User: What surface does the binder cover? The target is a PTS EIIB type-2 domain-containing protein from Chloroflexota, possibly just one domain of it, and the binder is an 84-residue minibinder.

Target: MKIAAICGMGLGSGLLVKMGVERVLKRNGIDEREFSVEVGDISTAKSLWPDLFVTSTEFGPRLKESQDIPVIEVHNLFDEKEIEAALVPVFKELLAKKNK

Starting binder: SPELSTREMYAIARILSDGYADLQEGERSYESVRREHLRVFSRYRFSRETRRYFDALKRARSKRELMRVIMAFNMHFERLLRAR

This is the structural model for those sequences.
Amino acid sequence: MKIAAICGMGLGSGLLVKMGVERVLKRNGIDEREFSVEVGDISTAKSLWPDLFVTSTEFGPRLKESQDIPVIEVHNLFDEKEIEAALVPVFKELLAKKNK
Amino acid sequence: SPELSTREMYAIARILSDGYADLQEGERSYESVRREHLRVFSRYRFSRETRRYFDALKRARSKRELMRVIMAFNMHFERLLRAR
């Protein structure tokens, strides 16, 4: 299942965010084979075609307005506790549906 | 870089990411994270450009400063990895 993390344009902090999301999923017992995390900015979001978006409240509304893939909004993409609380329940639900 | 393999660059980037997370959560002092990074990274052969970031780790004197340097260093490896 593919997660797209959408960061601010031109900052290049995507690897930190990617590895943070991966770490959150792994420590919650999700097998690495069940997910992939790709990072993009708002301009490339449409070309990623993920099962789920994770982004900041700055970009979340624009993503929700322009497409139907679920969007997880957090205030700080570097805050793993916040990402864990918002992402893990939704990911497990989607994963269970996909595996039925 | 010819001095670092793709595997080595990912390994360093992951250590930087783990350190950033530890600092964000407040579980470790910045001195402890910096000391660990300096010890671990001293074993690699860095290009001149990459060594600038390693040297910036040595100069950091606050949690905020260290987190900024760690982020910049991780971004440096992101750029190198994308160029492949």

Reply: It covers the target's Gly12–Ser13 loop, the following helix with Leu15, Leu16, Met19, Glu22 and Arg23, and a neighboring patch from Phe78 to Lys81. The binder's first and fourth helices make the contacts. All structures and binding outcomes here are computed rather than measured.

User: Is binder asparagine 74 to tyrosine better, worse or a tie?

Reply: Far worse, by prediction. Asn74, on the fourth helix, rests against target Leu16 and hydrogen-bonds to its backbone. Tyrosine yields no reliable complex, perhaps because its ring cannot fit there.

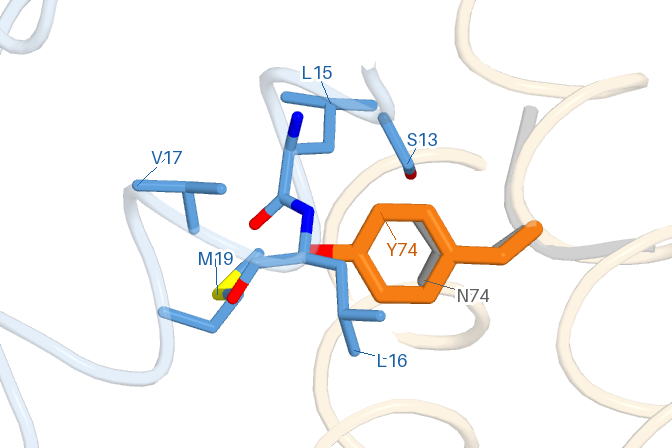
Asparagine 74 to tyrosine near target Ser13, Leu15, Leu16, Val17 and Met19, with the old side chain gray, the new one orange and target residues blue. Only one of the repeated predictions is pictured each time, with dashes for its possible hydrogen bonds; the text follows the consensus of the predictions, so the two can differ.

User: Is binding lost with methionine 75 to phenylalanine?

Reply: No, predicted binding is preserved. Both side chains lie against target Gly12, so the ring seems to add little. The starting design remains the incumbent, the best so far.

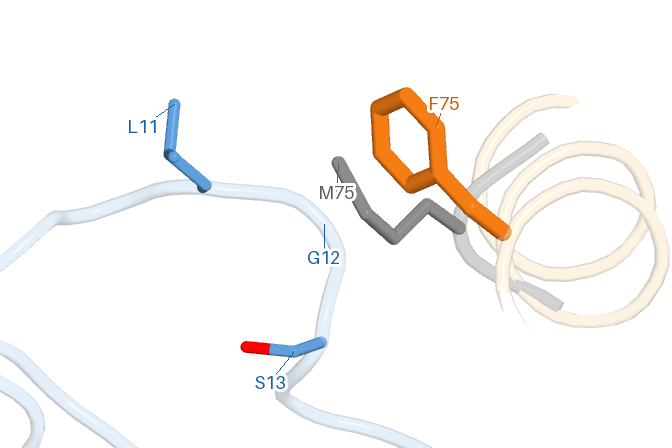
Methionine 75 to phenylalanine beside target Leu11, Gly12 and Ser13.

User: Does alanine 13 to aspartate bind better or worse than the incumbent?

Reply: Much worse, in the model. Ala13, on the first helix, nestles against target Leu15 and Met19. The mutant has no dependable placement, plausibly because burying a charge among nonpolar groups is costly.

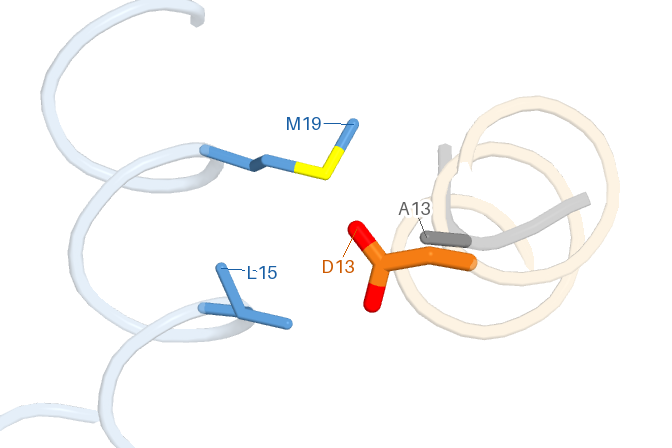
Alanine 13 to aspartate with target Leu15 and Met19.

User: After aspartate 18 to arginine, does the binder hold on more or less avidly?

Reply: Far less avidly, the prediction suggests. Asp18 forms a salt bridge with target Arg23. Reversing its charge probably turns attraction into repulsion, and no convincing complex emerges.

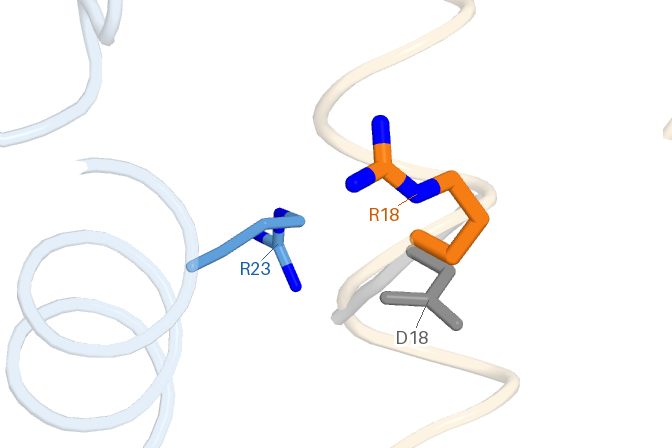
Aspartate 18 to arginine, laid onto the earlier pose, with target Arg23.

User: Is alanine 21 to glycine likely to strengthen binding?

Reply: No, it is predicted to weaken it. Either residue only grazes target Arg23 and Glu80, and binder Gln24 even gains a hydrogen bond to the target's Phe78 backbone. The contacts don't explain the decline, though glycine may loosen the first helix.

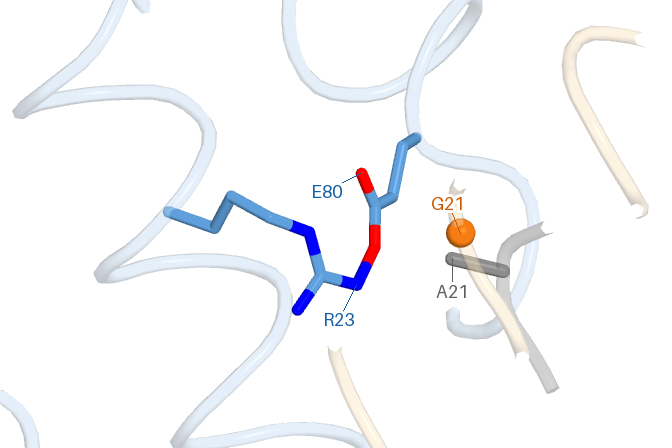
Alanine 21 to glycine near target Arg23 and Glu80.

User: How would you tag glutamine 24 to histidine: better, worse or tie?

Reply: Better, as modelled. Gln24 only brushes target Asn76, Phe78 and Asp79, whereas histidine settles against Asp79 and hydrogen-bonds to it. That seems to outweigh losing binder Glu25's salt bridge to target Arg27 and binder Glu78's hydrogen bond to the target's Leu15 backbone. This mutant becomes the incumbent.

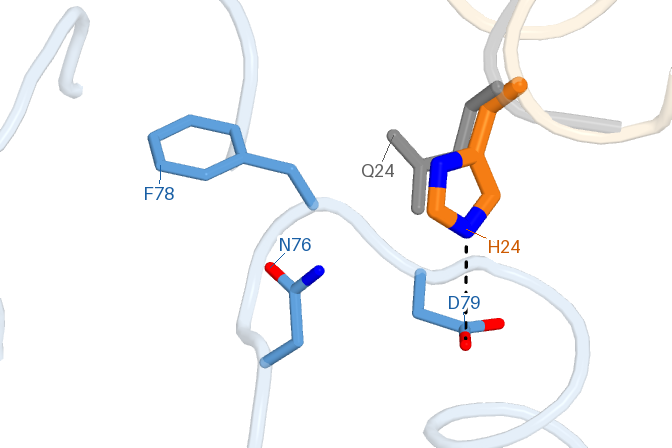
Glutamine 24 to histidine with target Asn76, Phe78 and Asp79.

User: Is binding lost with asparagine 74 to valine?

Reply: No, the model shows a gain. In the incumbent, Asn74 hydrogen-bonds to target Ser13 and the Leu16 backbone. Valine gives up those bonds but still fits against Ser13, Leu15 and Leu16, while binder Glu78 gains hydrogen bonds to Ser13 and the Leu15 backbone. A compact nonpolar group probably suits the leucines. Val74 joins His24 in the incumbent.

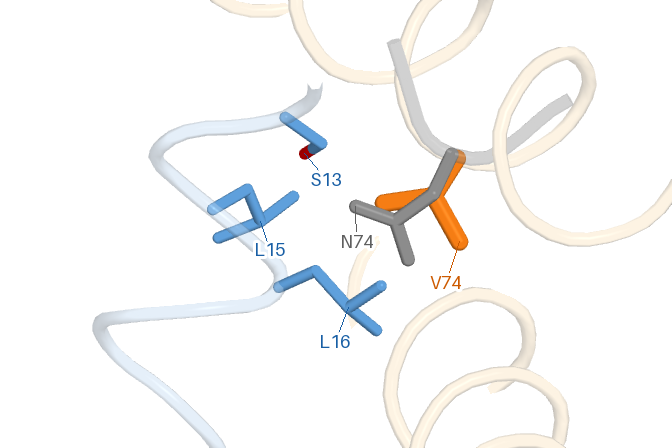
Asparagine 74 to valine against target Ser13, Leu15 and Leu16.

User: Tell me whether glutamate 25 to aspartate improves on the incumbent or falls short.

Reply: Neither; predicted binding is about equal. Glu25 forms a salt bridge with target Lys81 but also sits near the like-charged Asp79. The shorter aspartate loses the bridge while staying close to both, so the bridge appears dispensable. Glu25 stays.

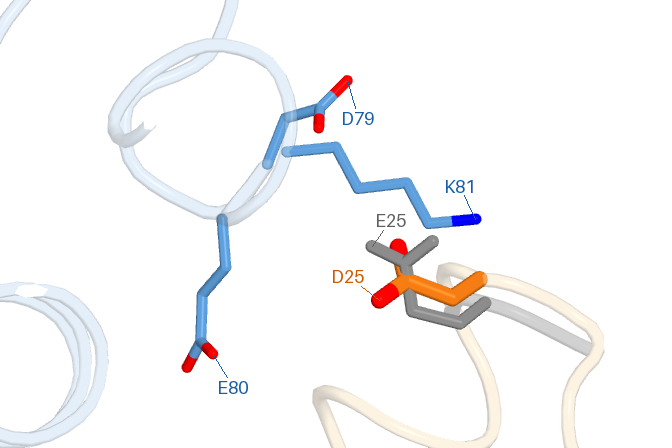
Glutamate 25 to aspartate near target Asp79, Glu80 and Lys81.

User: Is the binder more or less avid after serine 17 to phenylalanine?

Reply: Much less, by prediction. Ser17 touches target Met19 and hydrogen-bonds with Arg23. Phenylalanine trades that bonding for contact with Leu16, Met19, Gly20 and Arg23. Binder Tyr10 and Ala21 gain contacts, but binder Tyr20 leaves target Leu16 and Phe78, and His24 no longer rests on target Asp79. The ring may wedge that end of the interface open.

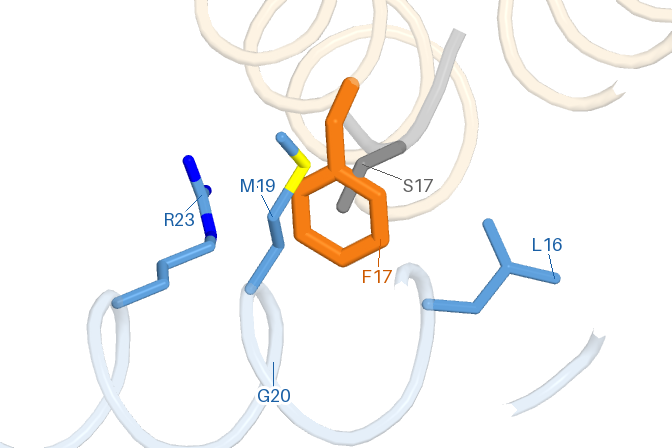
Serine 17 to phenylalanine with target Leu16, Met19, Gly20 and Arg23.

User: Is glutamate 78 to tyrosine likely to strengthen binding?

Reply: No, predicted binding falls sharply. Binder Glu78 hydrogen-bonds to target Ser13 and the backbone of Gly14 and Leu15. These begin a helix, where free backbone NH groups welcome a carboxylate. Tyrosine presumably cannot fill that role, and the model finds no trustworthy arrangement.

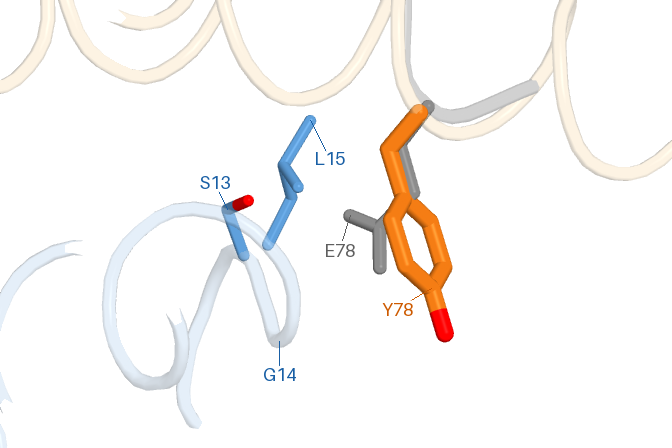
Glutamate 78 to tyrosine, laid onto the earlier pose, with target Ser13, Gly14 and Leu15.

User: Better, worse or tie for phenylalanine 41 to leucine?

Reply: A predicted tie. Neither side chain at this position on the second helix makes lasting contact with the target. Phe41 stays.

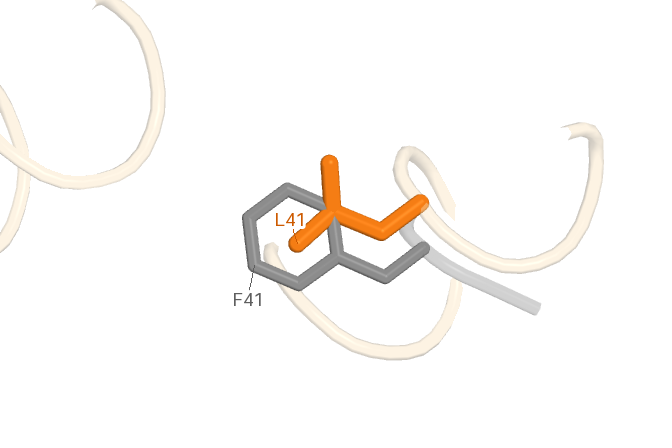
Phenylalanine 41 to leucine, with no target residue close enough to draw.

User: Does valine 74 to proline cost any binding?

Reply: No, computed binding improves. Proline keeps valine's contacts with target Ser13, Leu15 and Leu16, and binder Glu78 now also nestles against Ser13. Proline often disrupts helices, but here its compact ring may let the surfaces fit more closely. The incumbent now carries His24 and Pro74.

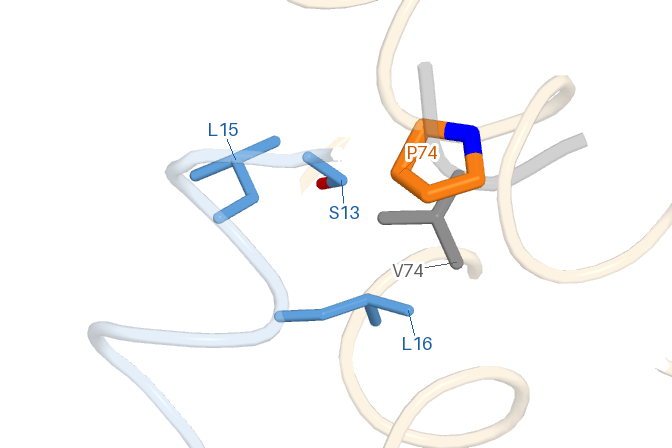
Valine 74 to proline against target Ser13, Leu15 and Leu16.

User: Does methionine 71 to tryptophan bind better or worse than that?

Reply: Far worse, as modelled. Met71 spans target Gly12, Ser13, Leu16 and Phe78. Tryptophan reaches Leu11 but loses Ser13 and Leu16, and binder Pro74 also leaves Ser13. The bulky, rigid ring probably cannot follow this surface as methionine does.

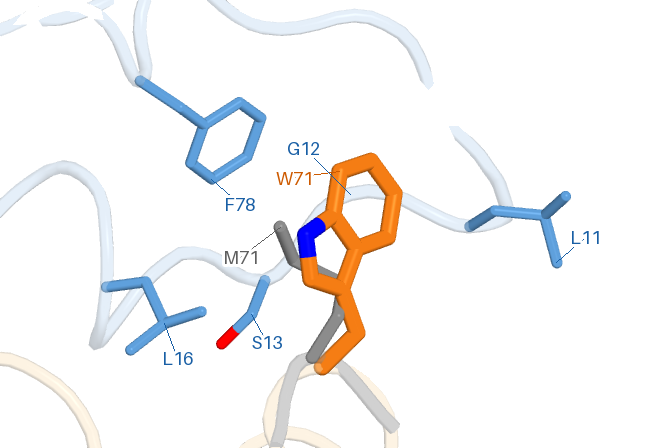
Methionine 71 to tryptophan with target Leu11, Gly12, Ser13, Leu16 and Phe78.

User: After proline 74 to glutamine, is binding more or less avid?

Reply: Far less avid, the model suggests. Proline's fit against target Ser13, Leu15 and Leu16 gives way to an uncertain complex. Along with the tyrosine result, this suggests too little room for longer side chains.

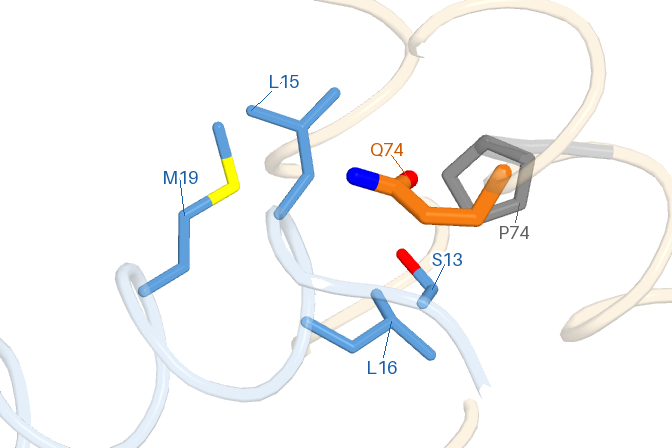
Proline 74 to glutamine, laid onto the earlier pose, with target Ser13, Leu15, Leu16 and Met19.

User: Is glutamate 25 to lysine likely to help?

Reply: No, it is expected to weaken binding greatly. The salt bridge to target Lys81 disappears, the binder sits differently, and Lys25 has no stable partner. Since aspartate is tolerated without that bridge, repulsion from Lys81 is a likelier cause than the missing bond.

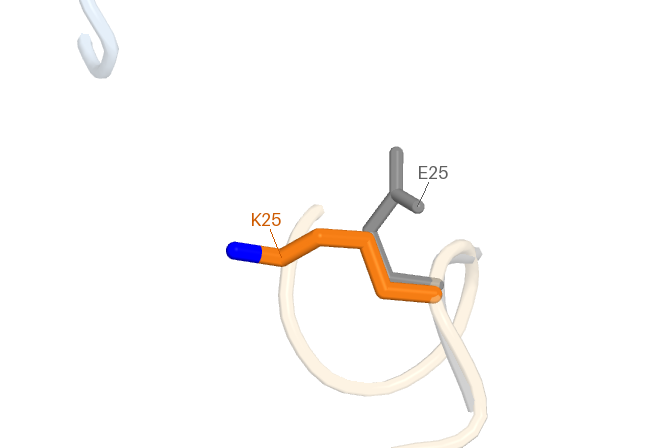
Glutamate 25 to lysine, with the old binder laid onto the new pose and no target residue close enough to draw.

User: How would you tag glutamate 25 to aspartate, now with Pro74 present?

Reply: A tie again, by prediction. Aspartate only skims target Lys81, losing the salt bridge but also moving clear of Asp79. Keeping an acidic residue seems sufficient, and the incumbent retains Glu25.

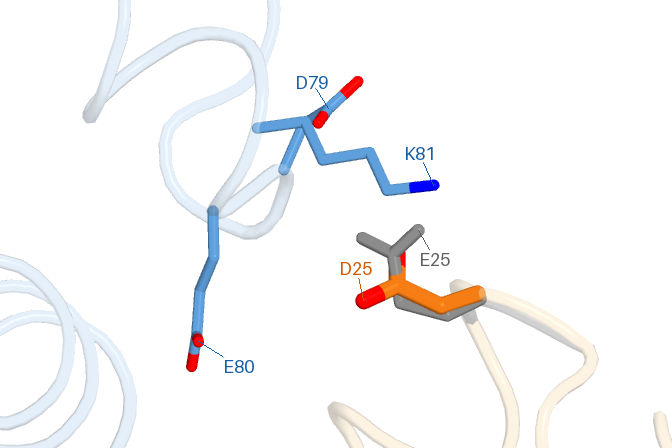
Glutamate 25 to aspartate alongside target Asp79, Glu80 and Lys81.

User: Is binding lost with lysine 63 to arginine?

Reply: Yes, predicted binding declines steeply, with no reliable placement of the binder. Lys63, on the fourth helix, has no persistent target contact and arginine keeps its charge, so the contacts leave this unexplained.

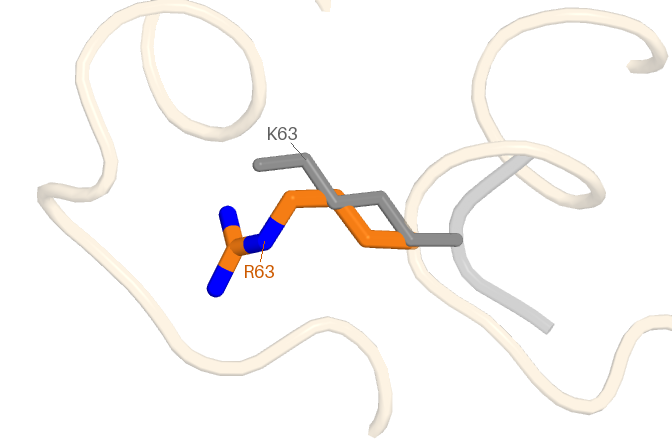
Lysine 63 to arginine, with no target residue near enough to draw.

User: Tell me whether arginine 14 to leucine is better or worse than the incumbent.

Reply: Much worse, in the prediction. Arg14 lies along target Met19 and forms a salt bridge with Glu22, despite the nearby positive Lys26. Leucine gives no credible complex, possibly because it offers a nonpolar surface but no charge.

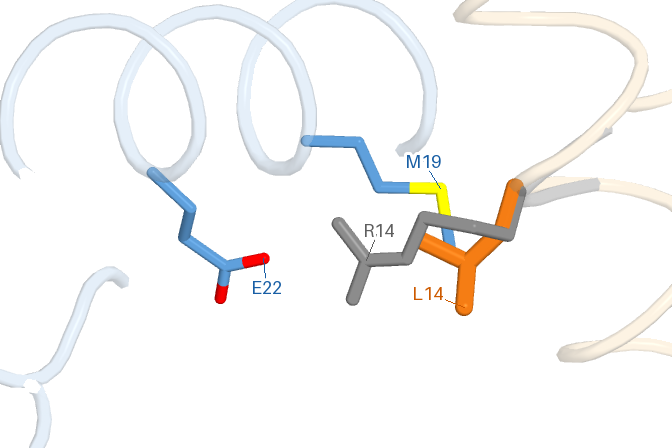
Arginine 14 to leucine, laid onto the earlier pose, with target Met19 and Glu22.

User: And after arginine 14 to asparagine, more or less avidly bound?

Reply: Far less avidly, as computed. The binder shifts, and Asn14 meets target Glu38 and hydrogen-bonds to the Val39 backbone in place of the Met19 and Glu22 contacts. Both replacements suggest that this position needs arginine's reach and charge.

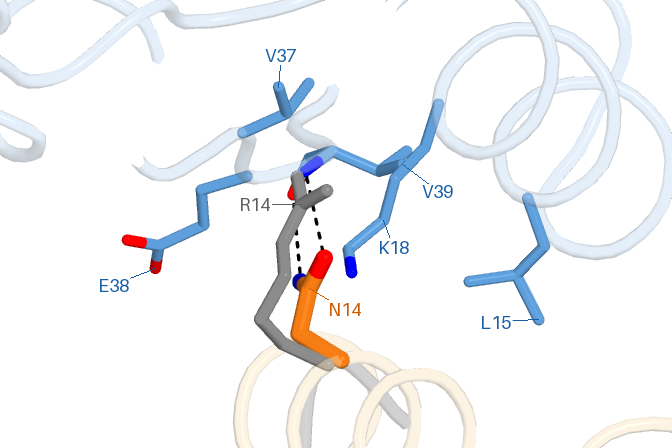
Arginine 14 to asparagine, with the old binder laid onto the new pose, near target Leu15, Lys18, Val37, Glu38 and Val39.

User: Which design is best overall, and what does this target want?

Reply: The best carries glutamine 24 to histidine and asparagine 74 to proline. Its modelled interface is confident, and its predicted binding is far better than the starting design's.

Final binder: SPELSTREMYAIARILSDGYADLHEGERSYESVRREHLRVFSRYRFSRETRRYFDALKRARSKRELMRVIMAFPMHFERLLRAR

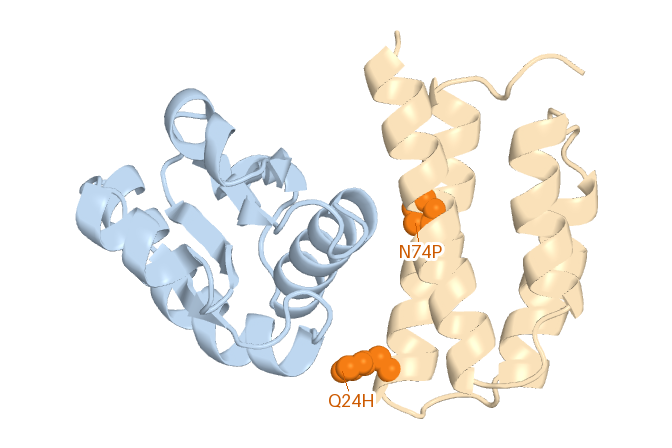
The whole final complex, with the target pale blue, the binder pale orange and side chains that differ from the start as orange spheres.

On the binder's first helix, the predictions favor small residues at Ala13 and Ser17 beside target Met19, with the serine hydrogen-bonding to Arg23. They favor complementary charges, with binder Arg14 facing target Glu22, Asp18 facing Arg23, and either acidic residue at 25 near Lys81. Histidine at 24 suits target Asp79. Binder Tyr10 and Tyr20 cover target Leu15 and Leu16, though neither is tested by mutation.

On the fourth helix, they favor flexible Met71 across target Leu16 and Phe78, a compact nonpolar residue at 74, preferably proline, and Glu78 at the start of the target's helix. Position 75 accepts methionine or phenylalanine.

They disfavor large rings at binder positions 17, 71, 74 and 78, glutamine at 74, aspartate at 13, glycine at 21, positive charges at 18 or 25, and leucine or asparagine at 14. Arginine at 63 also fares poorly, for reasons the interface does not reveal.